Edits to a minibinder against a KilA-N domain

The target is a bacterial KilA-N DNA-binding domain-containing protein.

Target sequence: MGDVVNNPDYFENLKDLIVELRGQRVLLDADVAKIYGVETKRINEAVKNNPDKFPAGYIIDLDKAEWDGLKSKFSTSTKGGKVKLPSAFPEKGLYMLATILKSPQAVQATLAIIETFSKS

Starting binder sequence: MSEEEIEKLSVEELYSEIKKVSDEIQKYISEEEEAEMFIAFIERMLEAYMNDDEEERKEGLRELLRELEKMLEELKNQ

This is the structural model for those sequences.
């Protein structure tokens, strides 16, 4: 059932992906890649190629303590090589990323995020 | 607006309709910073579509208008 993967209804659990870091609601880079329908490398390239569009506050680079706190909910058996610490995107960074990607899925996901954050 | 009506709009009319619907949506966003981010997002999307050829630009604008009208309808019904 590969055609269901691209359905906008996959955003209905968006609230479960939102985490709070440093007093802000953010999405981790891997989760952004999934909801925007792109590979993580495309997100990294978009940021790398447009550094002046991501000033302070548009991307949060997690520190080890923050990442260790989040990892406690996944798996404890990871050993060996260090993987790069993830980045997280607050609202401003998410919106900027969507304007760079321009894909229909990124636009749809961004509007869903805005609607989620506008509701109480 | 019907799909037939949207397909008839020129680029200028699409821009105008998108701004009109965006202004209406803004009224449902009570936090000033959130409303400002929403409007900035729409303005940046409009700028991004300017770099496309005319047919891709029109289709991008049509898709944006459709999504904004859906969003407005959902906000009105909450």

Nothing here was measured at the bench: all structures and effects on binding are computed predictions.

The first mutant, M37I, ranks far worse than the starting design, our initial reference. In the reference, Met37 on the binder's third helix lies against target Lys92 and Tyr95. With isoleucine, which branches close to the backbone, the binder cannot be placed reliably, so there are no new contacts to examine.

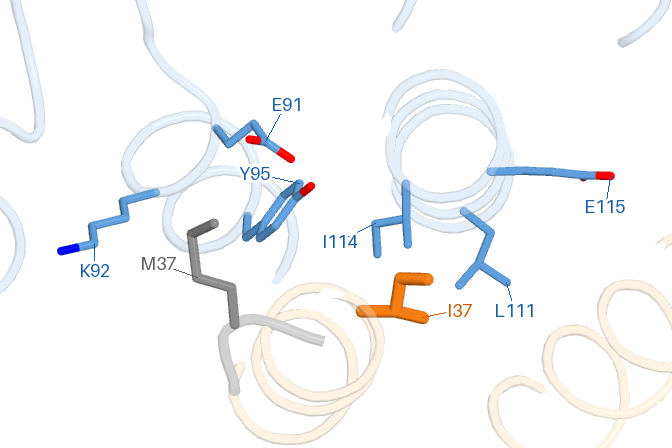
M37I overlaid on the reference pose near target Lys92 and Tyr95, with the old side chain gray, the new one orange and target residues blue. Throughout, dashed lines are the polar contacts of just the one model drawn; a bond that most other predictions lack is treated as absent in the text.

With M37E, computed binding also drops sharply. Glutamate could in principle pair with target Lys92, although target Glu91 is nearby too. No dependable binding mode emerges to show which matters here.

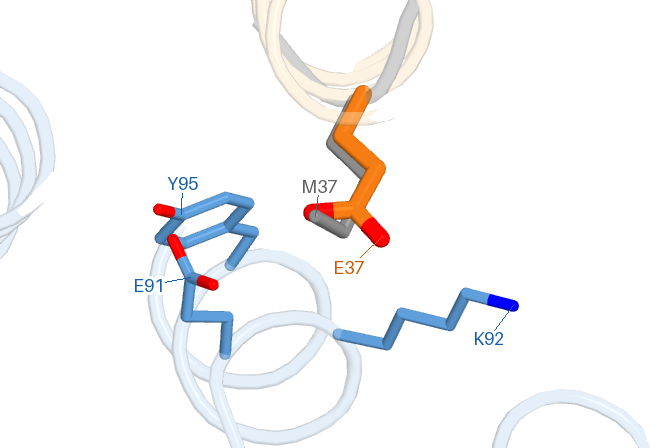
M37E overlaid on the reference pose, with target Glu91, Lys92 and Tyr95.

E34Q is predicted to be very damaging. Binder Glu34, on the third helix, hydrogen-bonds to target Tyr95 but sits near the like charge of target Glu91. Glutamine would remove that repulsion and can still hydrogen-bond, so the contacts do not explain why the placement becomes uncertain.

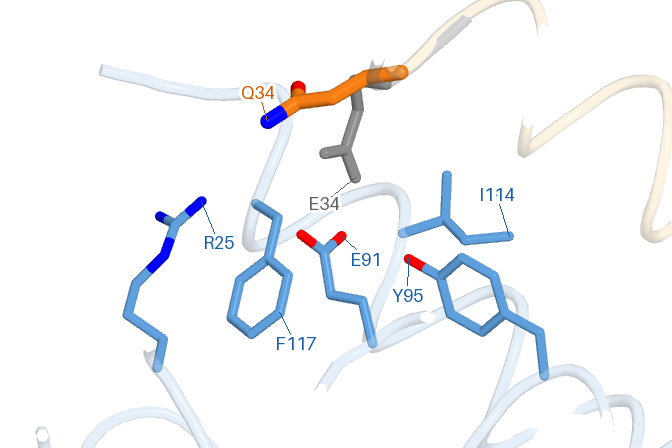
E34Q overlaid on the reference pose, with target Arg25, Glu91 and Tyr95.

F41M ranks far below the reference. Binder Phe41, further along that helix, nestles among target Tyr95, Ala98, Thr99, Thr110 and Leu111. The mutant has no well-defined position on the target, perhaps because a flexible chain cannot fill this site as a broad, rigid ring does.

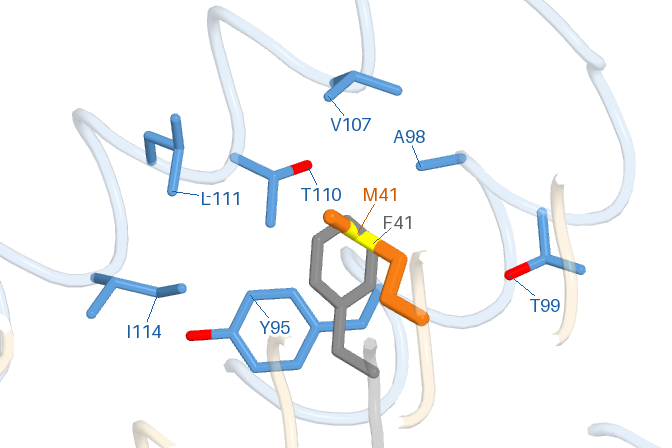
F41M among target Tyr95, Ala98, Thr99, Thr110 and Leu111.

R44L is predicted to be tolerated. Binder Arg44 rests against target Met96 and Thr99, which the shorter leucine only grazes. Elsewhere, binder Phe41 trades target Thr99 for Ile114, and binder Glu34 and Glu63 reach target Ser118 and Pro104, respectively. The arginine's charge seems dispensable, but with no gain the reference stays.

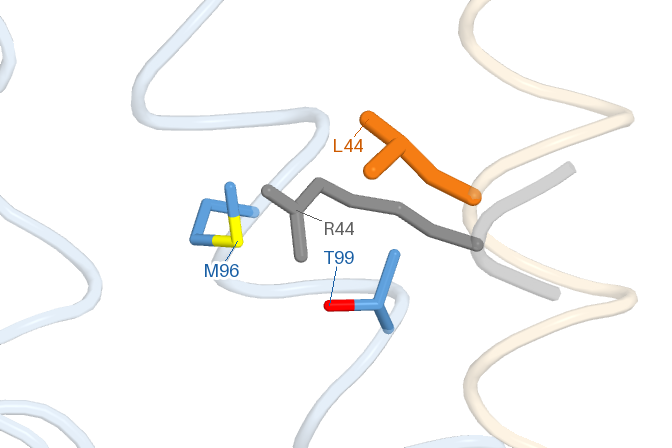
R44L beside target Met96 and Thr99.

For E34W, computed binding falls steeply. The binder adopts a different pose, with Trp34 against target Val107, away from the glutamate's neighbors Glu91 and Tyr95. The bulky ring may not suit the original site.

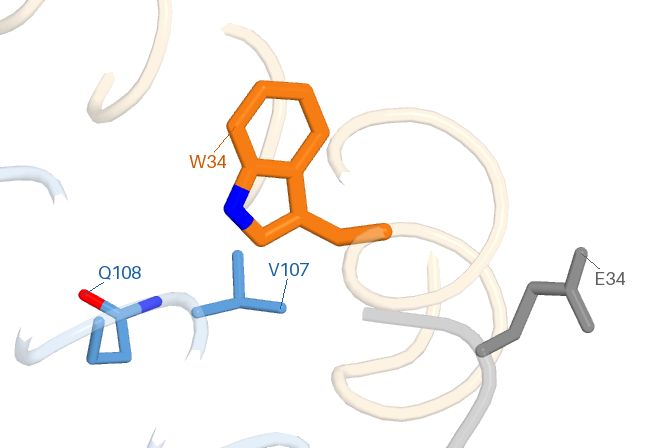
E34W with target Val107 and Gln108, the old binder overlaid on the new pose.

The mutant I29V+E67M is predicted to bind worse. Binder Ile29, in a loop, only brushes target Ser118, whereas Val29 meets Leu111. On the fourth helix, Met67 keeps the glutamate's contact with target Gln108 and adds Pro104. The binder shifts, however, separating its Glu34 from target Tyr95 and its Met37 from target Lys92. The new nonpolar contacts apparently do not compensate, and neither edit can be blamed alone.

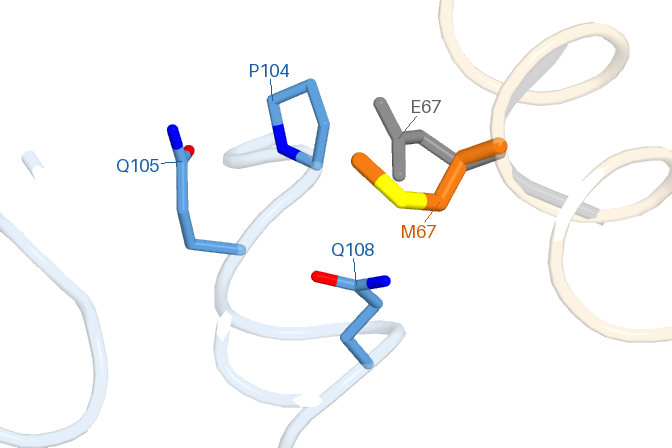
E67M near target Pro104 and Gln108, the old binder overlaid on the new pose.

M37R ranks much worse. A positive charge replaces the methionine that lay against target Lys92 and Tyr95. Repulsion from the lysine is conceivable, but the pose is unreliable, and neutral and acidic replacements fare just as poorly in this reference.

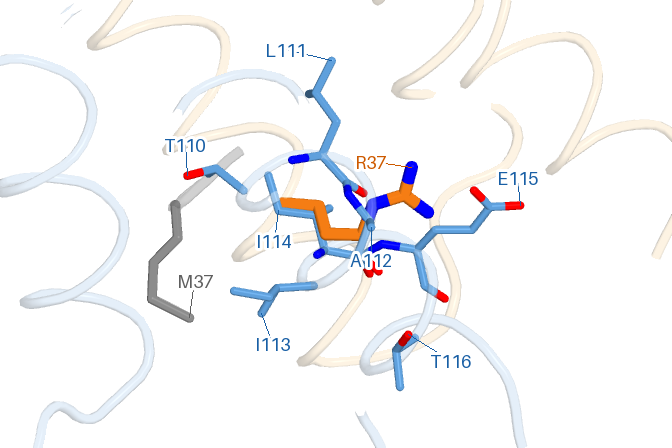
M37R overlaid on the reference pose, with target residues Thr110 through Thr116.

A40E is predicted to be advantageous and becomes the reference. Neither alanine nor glutamate at this third-helix position holds a lasting contact with the target. Nearby, binder Glu34 exchanges its hydrogen bond to target Tyr95 for a salt bridge with target Arg25. The benefit is presumably indirect, and the contacts do not establish its cause.

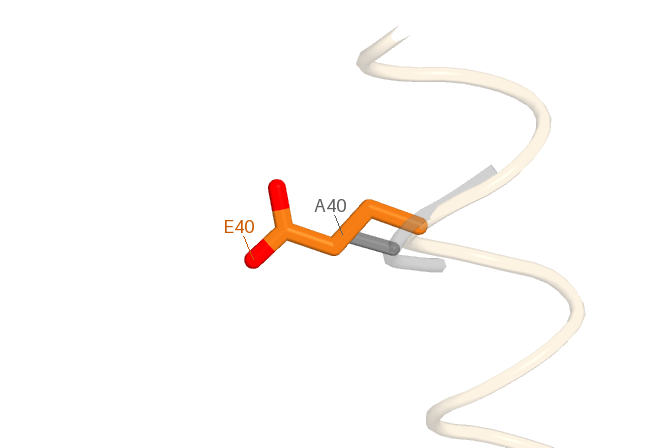
A40E, with no target residue close enough to be drawn.

With F38Q+K70I, computed binding goes far down, and no trustworthy complex is obtained. Binder Phe38 covers target Ile114, while binder Lys70 has no steady partner. Putting a polar amide against a hydrophobic side chain is a plausible cost, but the two edits are not separated.

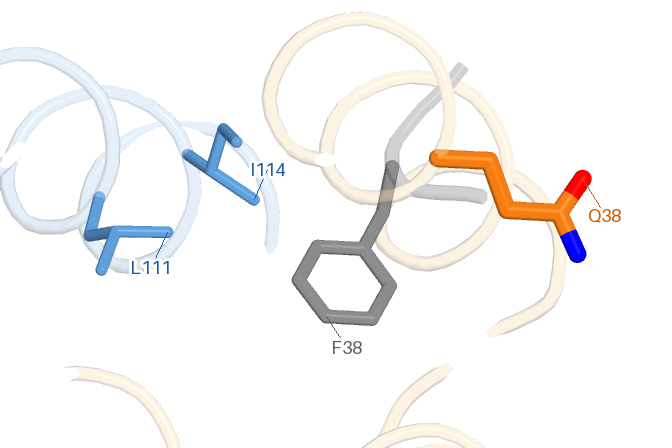
F38Q overlaid on the reference pose, with target Leu111 and Ile114.

F41V is predicted to be severely damaging. In this reference, the binder's Phe41 ring spans the target from Tyr95 to Leu111 and Ile114. Valine is hydrophobic but much smaller, and the binder no longer settles in a clear position. Together with F41M, this suggests that shape and size matter as well as hydrophobicity.

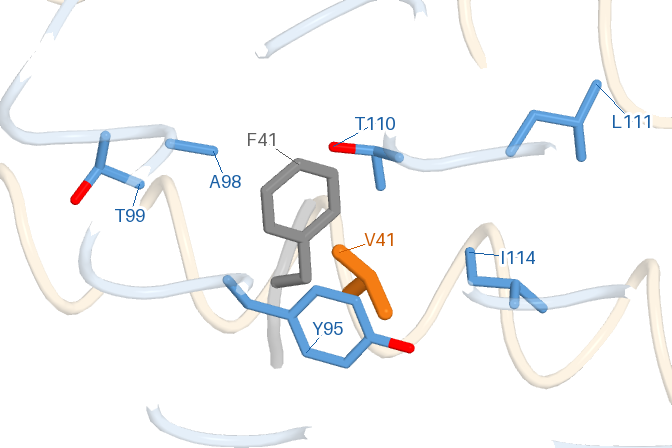
F41V among target Tyr95, Ala98, Thr99, Leu111 and Ile114.

I29H ranks far worse. The binder's loop residue Ile29 now leans on target Ser118, and with the more polar histidine the docking is uncertain. So modest a contact hardly explains the loss; isoleucine may also help shape the loop.

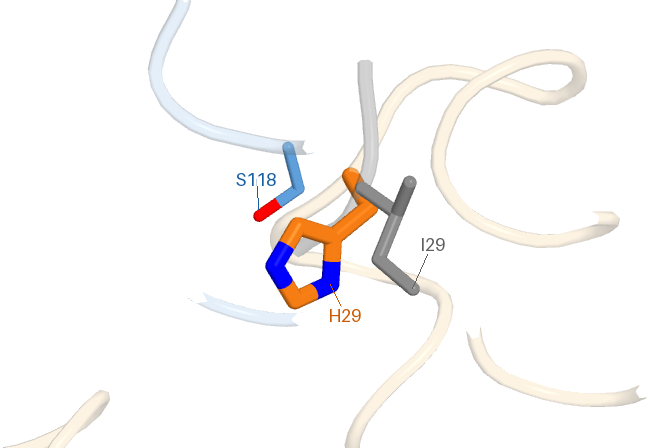
I29H overlaid on the reference pose, beside target Ser118.

E74R raises computed binding and is carried forward with A40E. Binder Glu74, on the fourth helix, faces the like charge of target Glu115. Arginine forms a salt bridge there and lays its long side chain against target Val5 and Phe11. Binder Lys70 also pairs with target Asp3, while the bridge from binder Glu34 to target Arg25 is lost. Turning repulsion into attraction probably drives the gain.

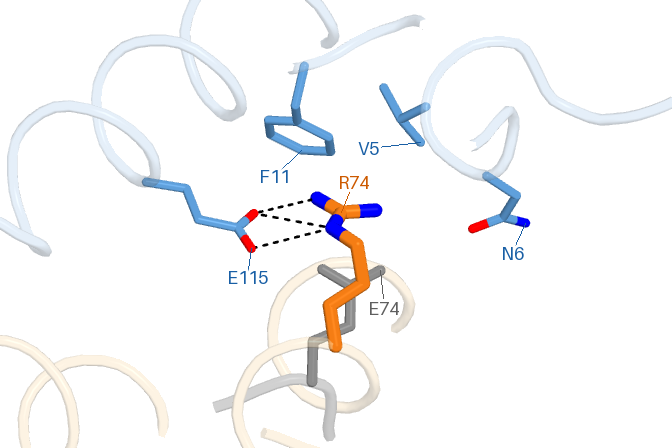
E74R with target Val5, Phe11 and Glu115.

L68Y+R74I is predicted to bind far worse, with no reliable pose. Binder Leu68 sits against target Leu111, where a larger tyrosine may be crowded. Isoleucine at binder position 74 cannot keep the salt bridge to target Glu115. Either change, or both, could be responsible.

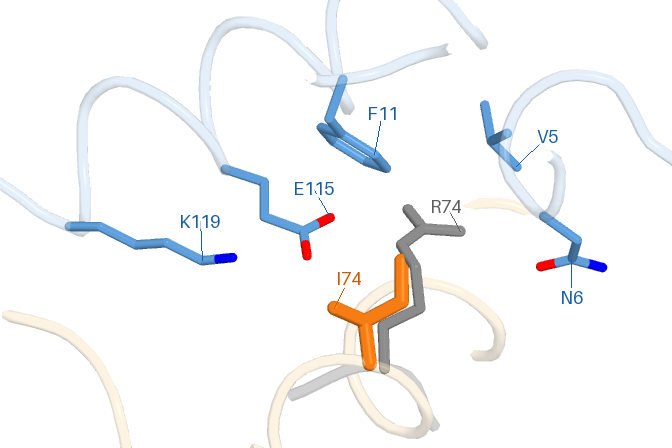
R74I overlaid on the reference pose, with target Val5, Phe11 and Glu115.

F41S+K70Y also ranks far below the reference, and its placement is unresolved. Serine removes the binder's ring from the site between target Tyr95 and Leu111, and tyrosine removes the charge that binder Lys70 offers target Asp3. The result fits the other replacements of Phe41, though it does not isolate that edit.

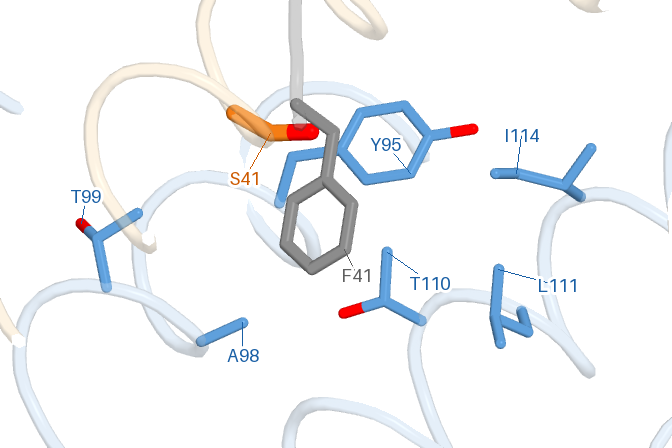
F41S among target Tyr95, Ala98, Thr99, Leu111 and Ile114.

The mutant M37E+E63N is predicted to bind better and becomes the reference. Binder Glu37 keeps the methionine's contacts with target Lys92 and Tyr95, drops the one with Glu91, and adds a salt bridge to Lys92. Binder Asn63, on the fourth helix, touches target Pro104 as the glutamate did. Recall that M37E alone was very damaging in the starting design. The difference may come from E63N or from the edits already adopted, so the new bridge cannot simply take the credit.

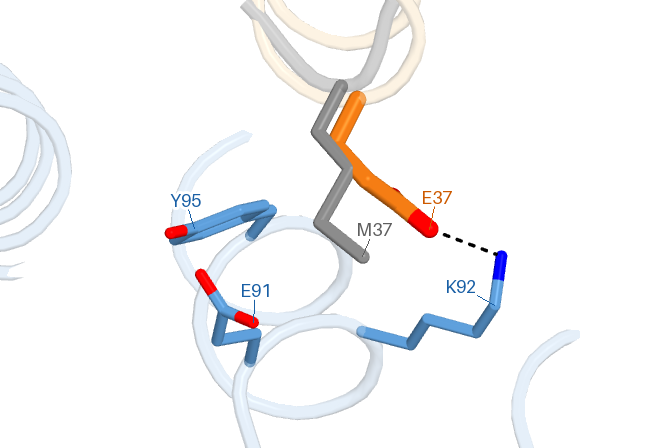
M37E with target Glu91, Lys92 and Tyr95.

E37Q leaves computed binding about the same, and the reference keeps Glu37. Glutamine stays against target Tyr95 but lets go of Lys92, and binder Glu67 loses its hydrogen bond to target Gln108. The salt bridge at position 37 therefore seems to contribute little on balance.

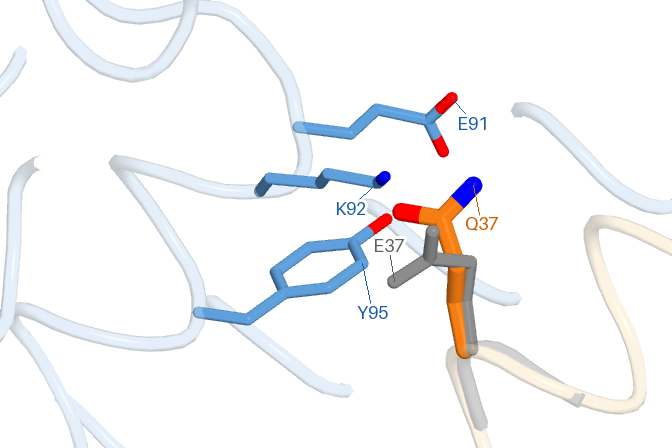
E37Q with target Glu91, Lys92 and Tyr95.

E34Q, made in this reference, is predicted to be tolerated and is not adopted. Binder Gln34 escapes the repulsion from target Glu91 but only skims that residue, Arg25, Phe117 and Ser118. Binder Glu37 meanwhile loses contact with target Tyr95. The same edit was very damaging earlier, which suggests that the interface now depends less on position 34.

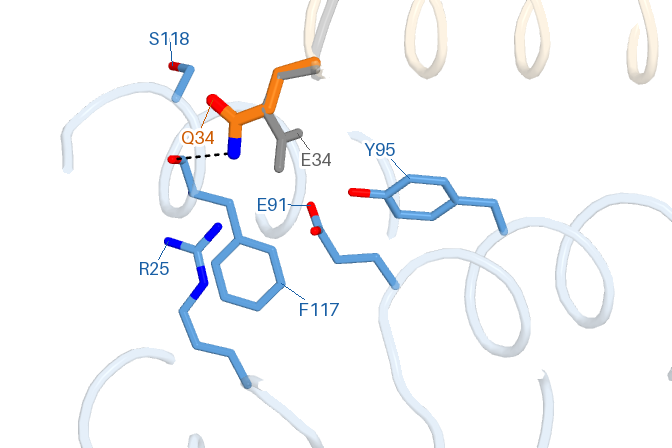
E34Q with target Arg25, Glu91, Phe117 and Ser118.

F38L ranks worse. Binder Phe38 makes firm contact with target Ile114, whereas leucine scarcely reaches Ile114 or Leu111. Its neighbors rearrange: binder Phe41 and Arg44 lose target Thr99, target Val107 passes from binder Met45 to Phe41, and binder Glu37 approaches the like charge of target Glu91. The larger ring probably helps seat the whole helix.

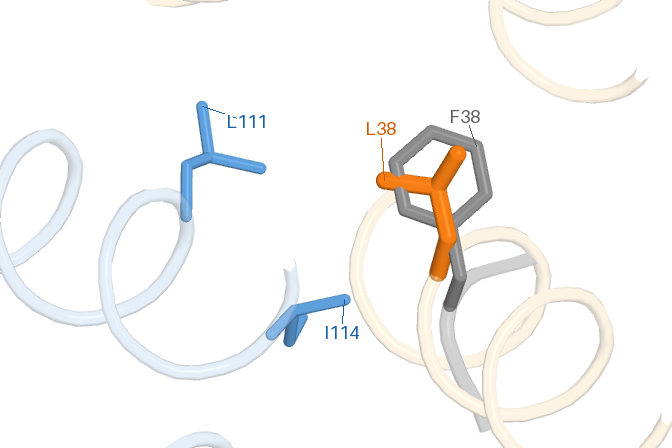
F38L beside target Leu111 and Ile114.

The best design overall is M37E+A40E+E63N+E74R. It ranks far better than the start, and its interface is predicted with confidence.

Final binder sequence: MSEEEIEKLSVEELYSEIKKVSDEIQKYISEEEEAEEFIEFIERMLEAYMNDDEEERKEGLRNLLRELEKMLERLKNQ

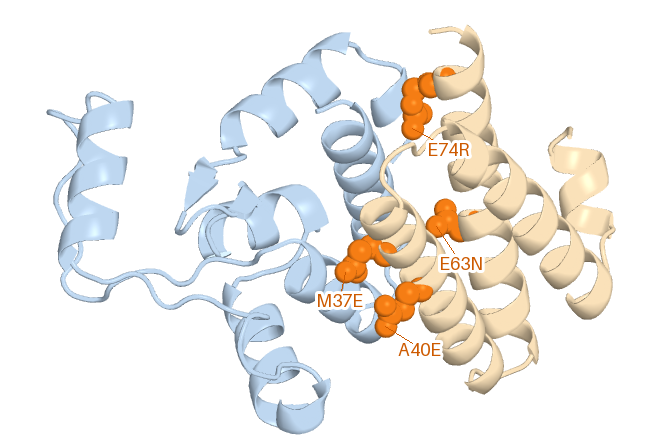
The final complex, with the target pale blue, the binder pale orange and the side chains that differ from the start as orange spheres.

The predictions favor a hydrophobic center built on two binder rings: Phe41 among target Tyr95, Ala98, Thr99, Thr110, Leu111 and Ile114, and Phe38 against Ile114. Binder Met45, Leu68 and Met71 extend this surface over target Val107 and Leu111, although none was tested alone. At the edge, they favor a long, positive side chain at binder position 74, facing target Glu115. Binder Lys70 and Asp52 add salt bridges to target Asp3 and Lys102, respectively, whose individual worth is untested.

In the improved design, binder positions 34 and 37 accept glutamate or glutamine, though both are sensitive in the starting design. Glu40 is favored without touching the target, and Asn63 is supported only together with Glu37. The predictions argue against smaller or nonaromatic replacements for either phenylalanine, tryptophan at 34, histidine in place of Ile29, and a negative charge opposite target Glu115.